# Designing an antibody Fv against a cyclophilin TM1367-like protein

The target is a cyclophilin TM1367-like domain-containing protein from a Rhodospirillaceae bacterium, and the sequence may cover just one domain.

Target sequence: MSVVVISIDEVIIRVQTLDTRTAMSIMAACPIESTAIKWGEEIYFSTLVLVPREEDSKSIVERGEVAYWPEGKAIAIGFGPTPISREGEIRLASPCNIWGHALDDVGALGAGENGDRVVVQLMTLEHGM

Starting Fv: VH: EVQLVQSGAEVKKPGESLRISCKGSGYTFTNHIVEWVRQMPGKGLEWMGDIDPRDSTINYSPSFQGHVTISADKSISTAYLQWSSLKASDTAMYYCARGHPQLRNVFDYWGQGTLVTVSS VL: DIVMTQTPLSLPVTPGEPASISCKSSQSLLSDDGDFVLVTWYLQKPGQSPQLLIYWDEFRESGVPDRFSGSGSGTDFTLKISRVEAEDVGVYYCQNVLEAPYTFGQGTKLEIK

Predicted starting complex, target first:
């Protein structure tokens, strides 16, 4: 079990990783630095991570799921409706690989803005988790 | 505010060269593909091609391949459309437009247009 | 190339009445996952640049009045205006946004009669 910390300006979202190729590739690429883009109630940011689409990829996500968008090479977090959402759904622009679950309330990402600095880091377990 | 500002109208003779420009402001230029659209007098819209200013990847409509050159200078947030030898049939309004970064091929903001008139 | 065919090409309307514009594609515009219909609608008002109205068949661009709506299948698409206002005059274009070349329909000129 691993925890990845996503910082978007002053907002901190801890992510408990799944046991997927996408999660392993993201952990191996840490630290990642990027800039945020907001799209409705979604924050996403580009990476250098290259992972193909996984069989269980999906575009309609549950609150707290943390995604990777293969075509954009980007990590994406939907926290509410996007401009293409239908009633009650959190809908990303295309099917994405789910690689983790947020341990913190992703609603805090509502304070995020285009251009906010992003840092993605592994959290070490040596600090008494 | 998002703006695409195009260079001014041009009056040219057949055989002359021309480069027109489209300057983006109020957004991160390299996050958006720049699209070019022709509208001949009294006619509809025709997609000409586009450029990704991050890596200069260019796609041309088959109807325009070899007839125009699309380029960009990301250091000044500007895209270009260029002819080496204009023809009278190039007389048209030329628009640039901005592609949405996530919505596949949706043109969310348009320039004001550049009227190019080619006559003897 | 995907051919986009609009009907009618000219649409005179009385203010306050509904209007409907049809667009057909020569190929399906369903996305690979089947979730979206990749047709987009623009309005070009007289003397102006085109402006985005409806993207991906059914989604209204920010600031577009809710009297505009889009619907469609893989090859048949409709733009509806529930109550036409004087400011709605202009030429309406559908566009294939599935694959290049991103072809437009011929345009439908909406006029007040």
């Amino acid at each position: 079990m691993s925890v990845v910390v996503i910082s978007i300006d002053e907002v901190i979202i801890r992510v408990q990783t799944l046991d997927t190729r996408t999660a392993m590739s993201i952990m191996a690429a840490c630290p990642i630095e990027s800039t945020a883009i907001k799209w409705g109630e979604e924050i996403y940011f580009s990476t250098l991570v290259l992972v193909p689409r996984e069989e269980d990829s999906k575009s309609i996500v549950e609150r707290g799921e943390v995604a990777y968008w293969p075509e954009g090479k980007a990590i994406a977090i939907g926290f509410g409706p996007t401009p293409i959402s239908r009633e009650g759904e959190i809908r990303l622009a295309s099917p994405c690989n789910i690689w983790g679950h947020a341990l913190d309330d992703v609603g805090a990402l509502g304070a995020g803005e285009n251009g906010d600095r992003v840092v993605v880091q592994l959290m070490t377990l040596e600090h008494g988790m | 505010e998002v703006q695409l500002v195009q260079s001014g109208a041009e009056v040219k003779k057949p055989g002359e060269s021309l480069r027109i420009s489209c300057k983006g402001s109020g957004y991160t230029f390299t996050n958006h593909i720049v699209e070019w659209v022709r509208q001949m007098p009294g006619k509809g819209l025709e997609w000409m091609g586009d450029i990704d200013p991050r890596d200069s990847t260019i796609n041309y409509s088959p109807s325009f391949q070899g007839h125009v050159t699309i380029s960009a200078d990301k250091s000044i947030s500007t895209a270009y459309l260029q002819w080496s030898s204009l023809k009278a049939s190039d007389t048209a309004m030329y628009y640039c437009a901005r592609g949405h970064p996530q919505l596949r091929n949706v043109f969310d903001y348009w320039g004001q247009g550049t009227l190019v008139t080619v006559s003897s | 190339d995907i051919v986009m065919t609009q009907t009618p090409l000219s649409l005179p309307v009385t203010p306050g009445e509904p209007a409907s514009i049809s667009c057909k594609s020569s190929q399906s515009l369903l996305s690979d996952d089947g979730d979206f219909v990749l047709v987009t609608w623009y309005l070009q008002k007289p003397g102006q640049s085109p402006q985005l109205l409806i993207y991906w068949d059914e989604f209204r661009e920010s600031g577009v009045p809710d009297r505009f709506s889009g619907s469609g299948s893989g090859t048949d698409f409709t733009l509806k205006i529930s109550r036409v206002e004087a400011e709605d005059v202009g030429v309406y274009y559908c566009q294939n946004v599935l694959e290049a070349p991103y072809t437009f329909g011929q345009g439908t000129k909406l006029e007040i009669k």

Numbering is sequential along each chain. The site includes an aromatic patch, target W39, Y44 and W69, which meets CDR-H3. Target I84, R86 and R91 offer a nonpolar side chain and positive charges to the light-chain loops.

Every structure and effect here comes from a computer model's assessment of the interface, not from measurement. Each variant is built on the current lead, initially the starting Fv.

## Heavy-chain H100N, P101A and R104K

Problem: What follows from heavy-chain H100N, P101A and R104K in CDR-H3?

Solution: They are predicted to be tolerated, without gain, and are not kept. Heavy-chain N100 only grazes target W39, where histidine packed and hydrogen bonded. The other two positions make little contact before or after. Light-chain Y55 gains packing against target P83, possibly compensating.

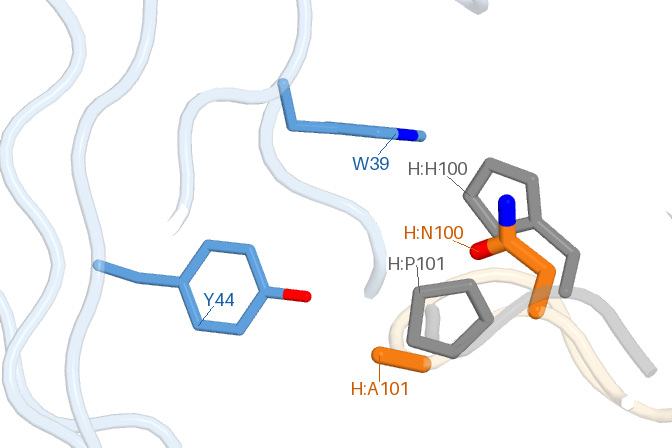
Heavy-chain P101A and H100N near target W39 and Y44, with old side chains gray, new ones orange and target residues blue. Only one of the repeated predictions is pictured each time, with dashes for its possible hydrogen bonds; only those that persist from model to model count as bonds in the text.

## Heavy-chain P101L; light-chain F36L and E58G

Problem: How does heavy-chain P101L fare alongside light-chain F36L and E58G?

Solution: The variant ranks worse. It cannot be placed reliably, so its contacts are unknown. Light-chain F36 had rested against target I84 and R91, and light-chain E58 had paired with target R86. Glycine cannot supply that salt bridge, though any of the replacements could be responsible.

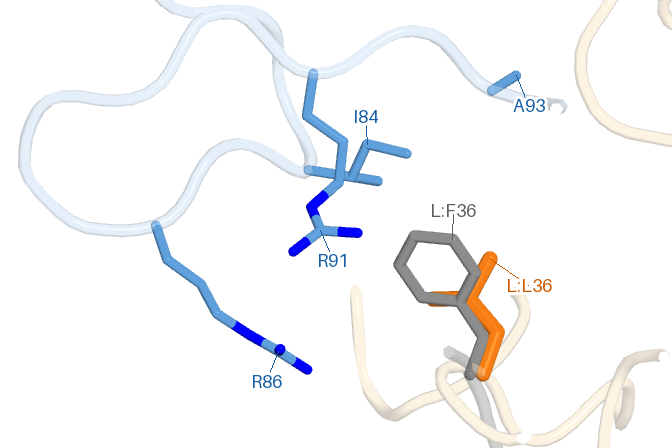
Light-chain F36L with target I84, R86, R91 and A93.

## Heavy-chain L103F

Problem: What does heavy-chain L103F do in CDR-H3?

Solution: Predicted affinity is much lower. The leucine lay against target W39, whereas the variant has no dependable modelled arrangement. Both side chains are nonpolar, so the larger, flatter ring may simply not fit.

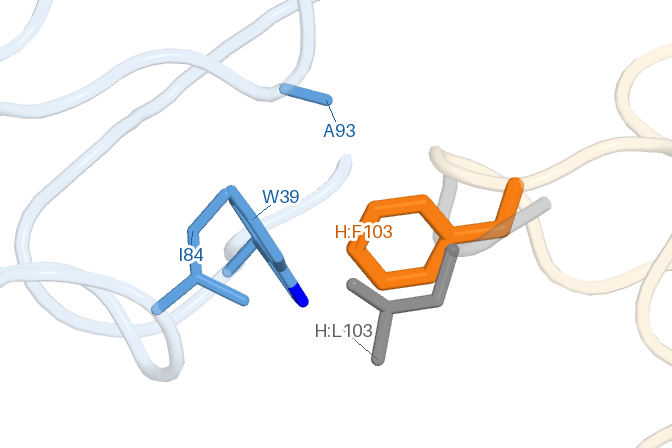
Heavy-chain L103F with target W39, I84 and A93.

## Heavy-chain Q102I

Problem: What happens when heavy-chain Q102I makes this CDR-H3 position nonpolar?

Solution: Predicted affinity is higher, and the variant becomes the current lead. Glutamine touched target W39, Y44, W69 and A93 and hydrogen bonded to target E42. Isoleucine keeps only target W39 and Y44, but heavy-chain N31 and P101 now pack against target I37, and light-chain W56 reaches target A93. A compact hydrocarbon may suit the aromatic rings and let neighbouring loops settle closer.

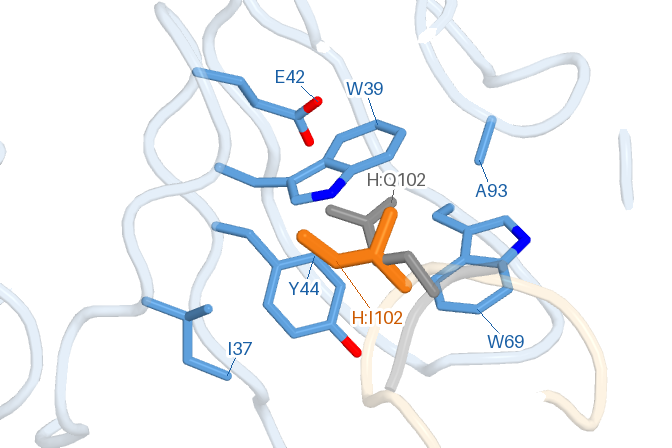
Heavy-chain Q102I with target I37, W39, E42 and Y44.

## Heavy-chain N31D and P101Q; light-chain F36H

Problem: What is the effect of heavy-chain N31D and P101Q with light-chain F36H?

Solution: Together they are expected to hurt. Heavy-chain D31 loses asparagine's hydrogen bond to target T35, and both heavy-chain positions give up packing against target I37, although the glutamine engages target Y44. Light-chain H36 retains target R91 but loses I84 and R86. Reduced cover of the two target isoleucines is a plausible cause.

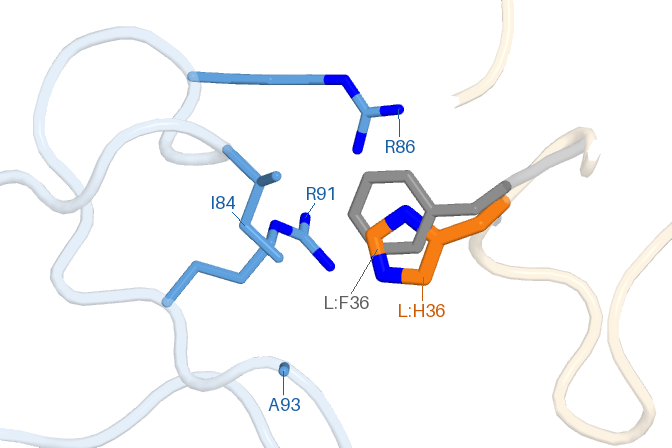
Light-chain F36H with target I84, R86 and R91.

## Heavy-chain D55G; light-chain D35E, W56Q and E58L

Problem: How does heavy-chain D55G combine with light-chain D35E, W56Q and E58L?

Solution: The variant ranks far worse, and its placement is uncertain. Heavy-chain D55 and light-chain D35 and E58 had formed salt bridges with target K73, R91 and R86, respectively, while light-chain W56 covered target I84 and A93. Removing two charges and a large ring probably costs too much, but the individual effects cannot be separated.

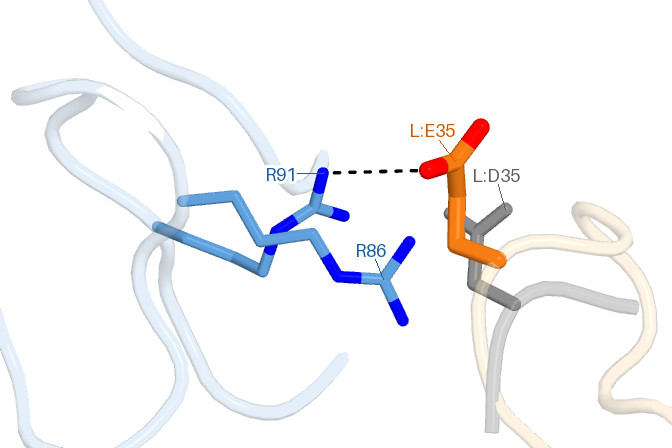
Light-chain D35E with target R86 and R91.

## Heavy-chain F107M

Problem: Does heavy-chain F107M, in CDR-H3, matter?

Solution: Predicted affinity is about unchanged, and the current lead stays. Neither side chain contacts the target consistently.

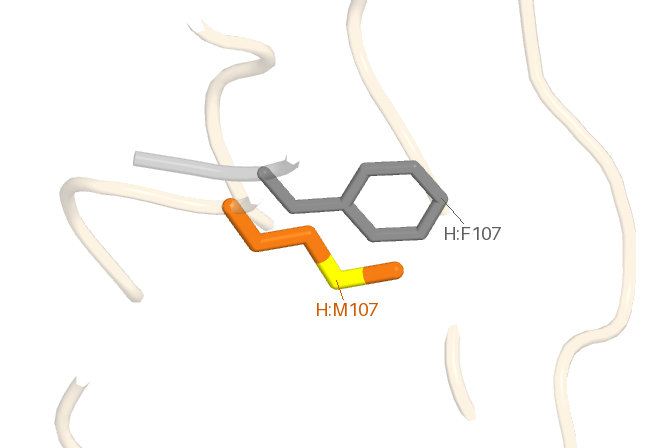
Heavy-chain F107M, with no target residue near enough to draw.

## Heavy-chain N31D, R54F and I102F; light-chain F36H

Problem: What comes of heavy-chain N31D, R54F and I102F plus light-chain F36H?

Solution: This variant underperforms in silico. Heavy-chain D31 preserves contact with target T35 and I37. Heavy-chain F54 trades a hydrogen bond to the target G72 backbone for packing against target L48, and heavy-chain F102 adds target W69 and A93. Light-chain H36, however, only brushes the surface that phenylalanine covered. That loss, or crowding at heavy-chain 102, may outweigh the additions.

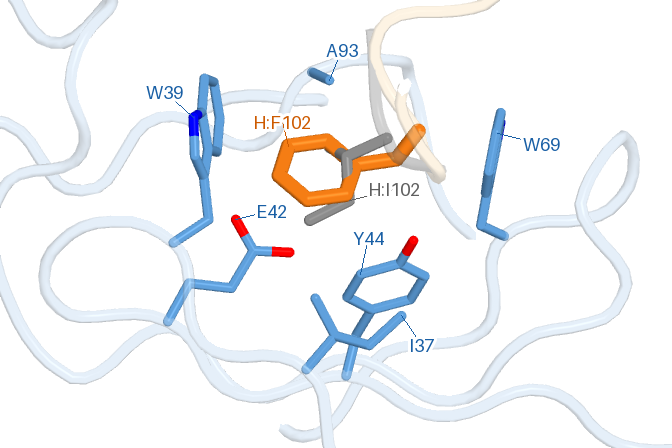
Heavy-chain I102F with target W39, Y44, W69 and A93.

## Heavy-chain T28V, H32Y and R54F; light-chain D32F

Problem: Where do heavy-chain T28V, H32Y and R54F with light-chain D32F leave the design?

Solution: It ranks better and becomes the current lead, carrying all four. In CDR-H2, heavy-chain F54 lies across target S46, T47 and L48, replacing arginine's hydrogen bond to target G72. Heavy-chain V28 and Y32 touch the target only lightly, and light-chain 32 has no steady contact before or after. The new ring packing is a likely contributor, though no variant isolates it.

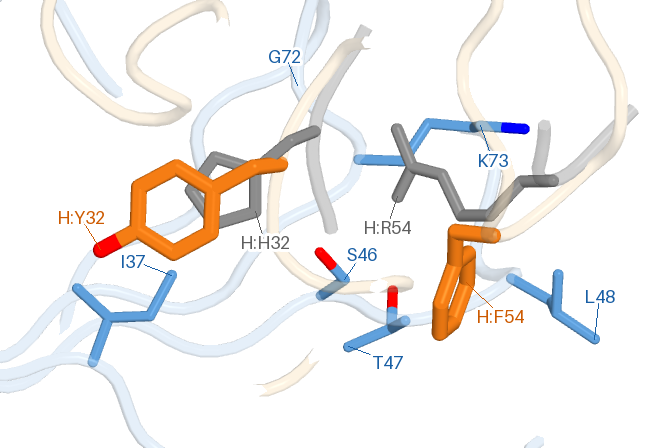
Heavy-chain R54F and H32Y with target I37, S46, T47, L48 and G72.

## Heavy-chain T57V

Problem: What changes with heavy-chain T57V in CDR-H2?

Solution: The variant ranks about the same and is not adopted. A methyl replaces a hydroxyl at a position where neither residue holds a target contact.

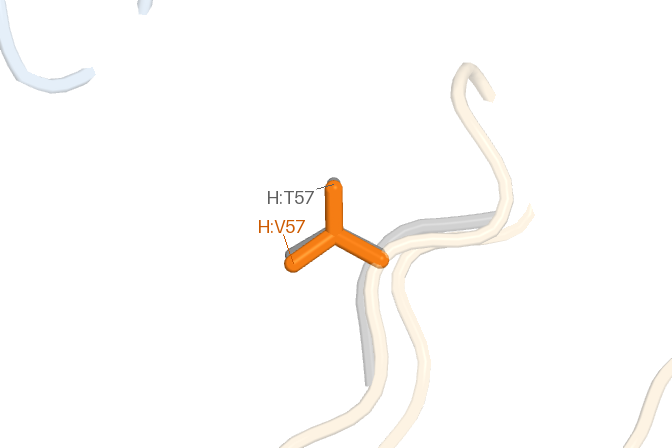
Heavy-chain T57V, with no target residue within drawing range.

## Heavy-chain I102K; light-chain F36M and Y55H

Problem: How do heavy-chain I102K and light-chain F36M and Y55H perform?

Solution: The set is predicted to be severely damaging. The lysine forms a salt bridge with target E42, and light-chain H55, in the framework, engages target P83. But light-chain M36 loses target I84, and heavy-chain F54 loses target S46, T47 and L48. Accommodating the new contacts may shift the Fv away from useful packing.

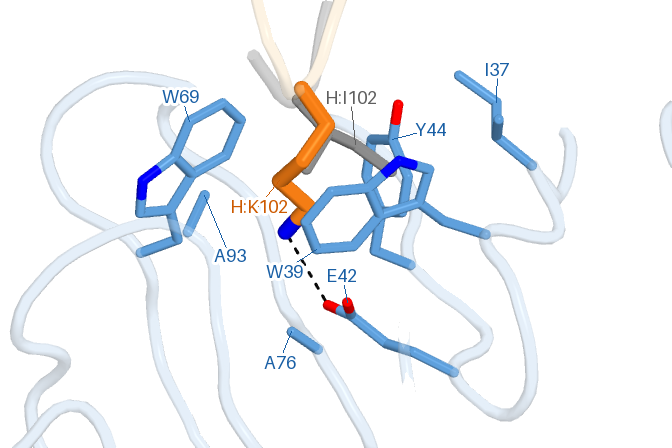
Heavy-chain I102K with target W39, E42, Y44 and W69.

## Heavy-chain I102R

Problem: What does heavy-chain I102R do alone?

Solution: Predicted affinity is lower. Arginine keeps target W39 and Y44, adds W69 and A93, and pairs with target E42, so the contacts alone do not explain the result. Stripping water from a charge among aromatic rings may cost more than the salt bridge returns.

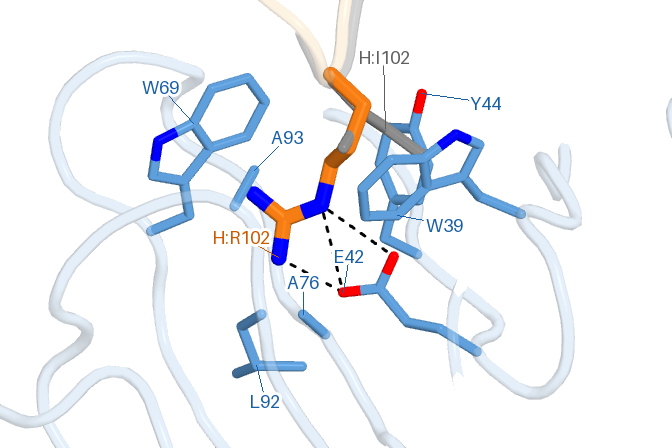
Heavy-chain I102R with target W39, E42, Y44 and W69.

## Heavy-chain T57V and N105G; light-chain V37N

Problem: What results from heavy-chain T57V and N105G with light-chain V37N?

Solution: The variant outperforms the current lead by a wide margin in silico and takes its place. Heavy-chain V57 now grazes target K73, while the other two positions still lack steady contacts. The gains lie elsewhere: heavy-chain N31 hydrogen bonds to the target A36 backbone, light-chain F32 meets target P95, and light-chain D33 forms a salt bridge with target R91.

Since heavy-chain T57V alone was neutral, the other replacements, or the combination, may act by reshaping CDR-H3 and CDR-L1.

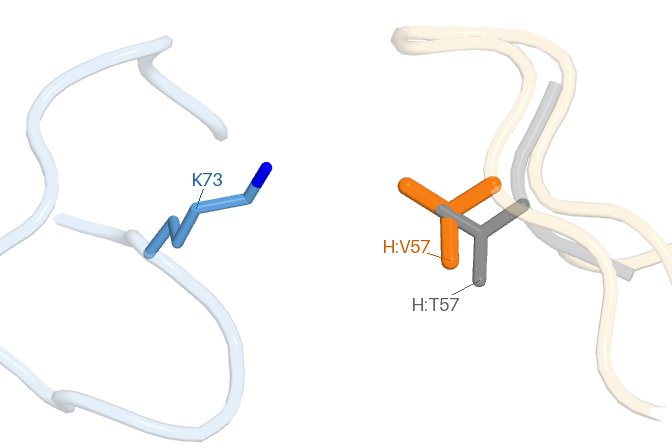
Heavy-chain T57V with target K73.

## Heavy-chain I102N

Problem: How does the small amide of heavy-chain I102N compare?

Solution: It ranks worse. Asparagine keeps target W39 and Y44, adds A93 and hydrogen bonds to target E42. Heavy-chain H100 and R104 also gain contacts, but heavy-chain P101 loses its backbone hydrogen bond to target Y44. A polar group here may be costly to bury or may alter how the loop sits.

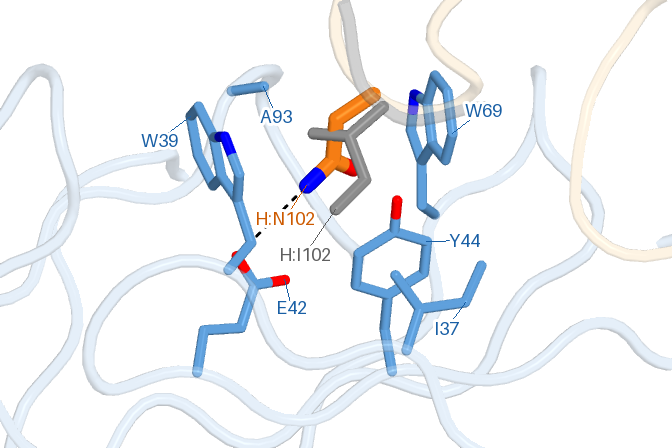
Heavy-chain I102N with target W39, E42, Y44 and A93.

## Heavy-chain Y32H, F54R and I102Y; light-chain F32D

Problem: What if heavy-chain I102Y accompanies three reversions, heavy-chain Y32H and F54R and light-chain F32D?

Solution: Predicted affinity is far lower. The tyrosine spreads across the aromatic patch and hydrogen bonds to target E42. Heavy-chain R54 bonds to target S46 but loses T47 and L48, and brings its positive charge near target K73. Heavy-chain H32 no longer brushes target I37, light-chain D32 loses target P95, and hydrogen bonds to target A36 and S59 disappear. Repulsion and lost packing may both contribute.

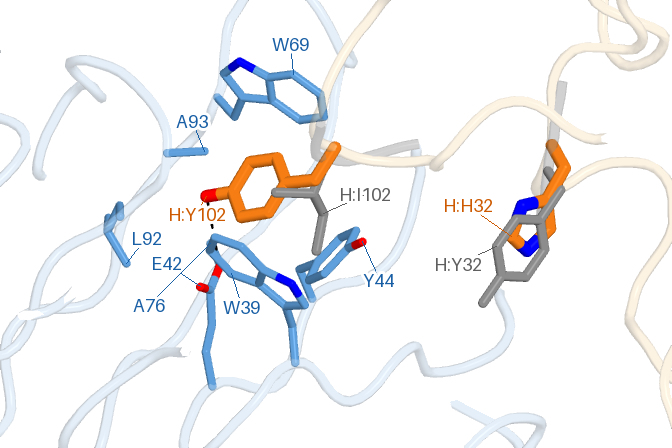
Heavy-chain I102Y and Y32H with target W39, E42, Y44 and W69.

## What the predictions favor

The best design ranks far better than the start. It carries heavy-chain T28V, H32Y, R54F, T57V, Q102I and N105G, and light-chain D32F and V37N.

Final Fv: VH: EVQLVQSGAEVKKPGESLRISCKGSGYVFTNYIVEWVRQMPGKGLEWMGDIDPFDSVINYSPSFQGHVTISADKSISTAYLQWSSLKASDTAMYYCARGHPILRGVFDYWGQGTLVTVSS VL: DIVMTQTPLSLPVTPGEPASISCKSSQSLLSFDGDFNLVTWYLQKPGQSPQLLIYWDEFRESGVPDRFSGSGSGTDFTLKISRVEAEDVGVYYCQNVLEAPYTFGQGTKLEIK

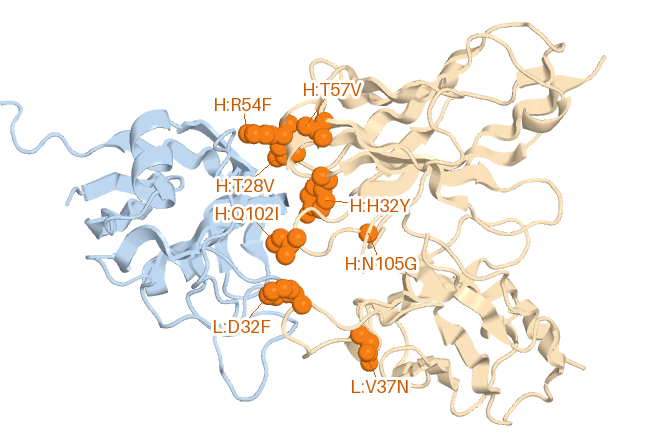
The final complex, with the target pale blue, the binder pale orange and side chains that differ from the start as orange spheres.

At target W39 and Y44, the predictions favor branched nonpolar side chains: heavy-chain I102 against both and L103 against the tryptophan. Nearby, heavy-chain N31 and P101 cover target I37. Aromatic rings appear to suit the flanks, with heavy-chain F54 on target S46 to L48, light-chain F36, W56 and F59 around target I84, and light-chain F32 at target P95. Acidic residues meet the positive charges: heavy-chain D55 at target K73, light-chain D33 and D35 at target R91, and light-chain E58 at target R86. Support for these outer positions comes from modelled contacts and combined replacements. Heavy-chain G105 and light-chain N37, likewise never tested alone, may help through loop shape.

The predictions argue against phenylalanine at heavy-chain 103, against thinning the aromatic cover of target I84, and against removing the acidic partners. They also discourage pursuing target E42 from heavy-chain 102: glutamine, arginine and asparagine all reach it, yet each ranks below isoleucine in a direct comparison.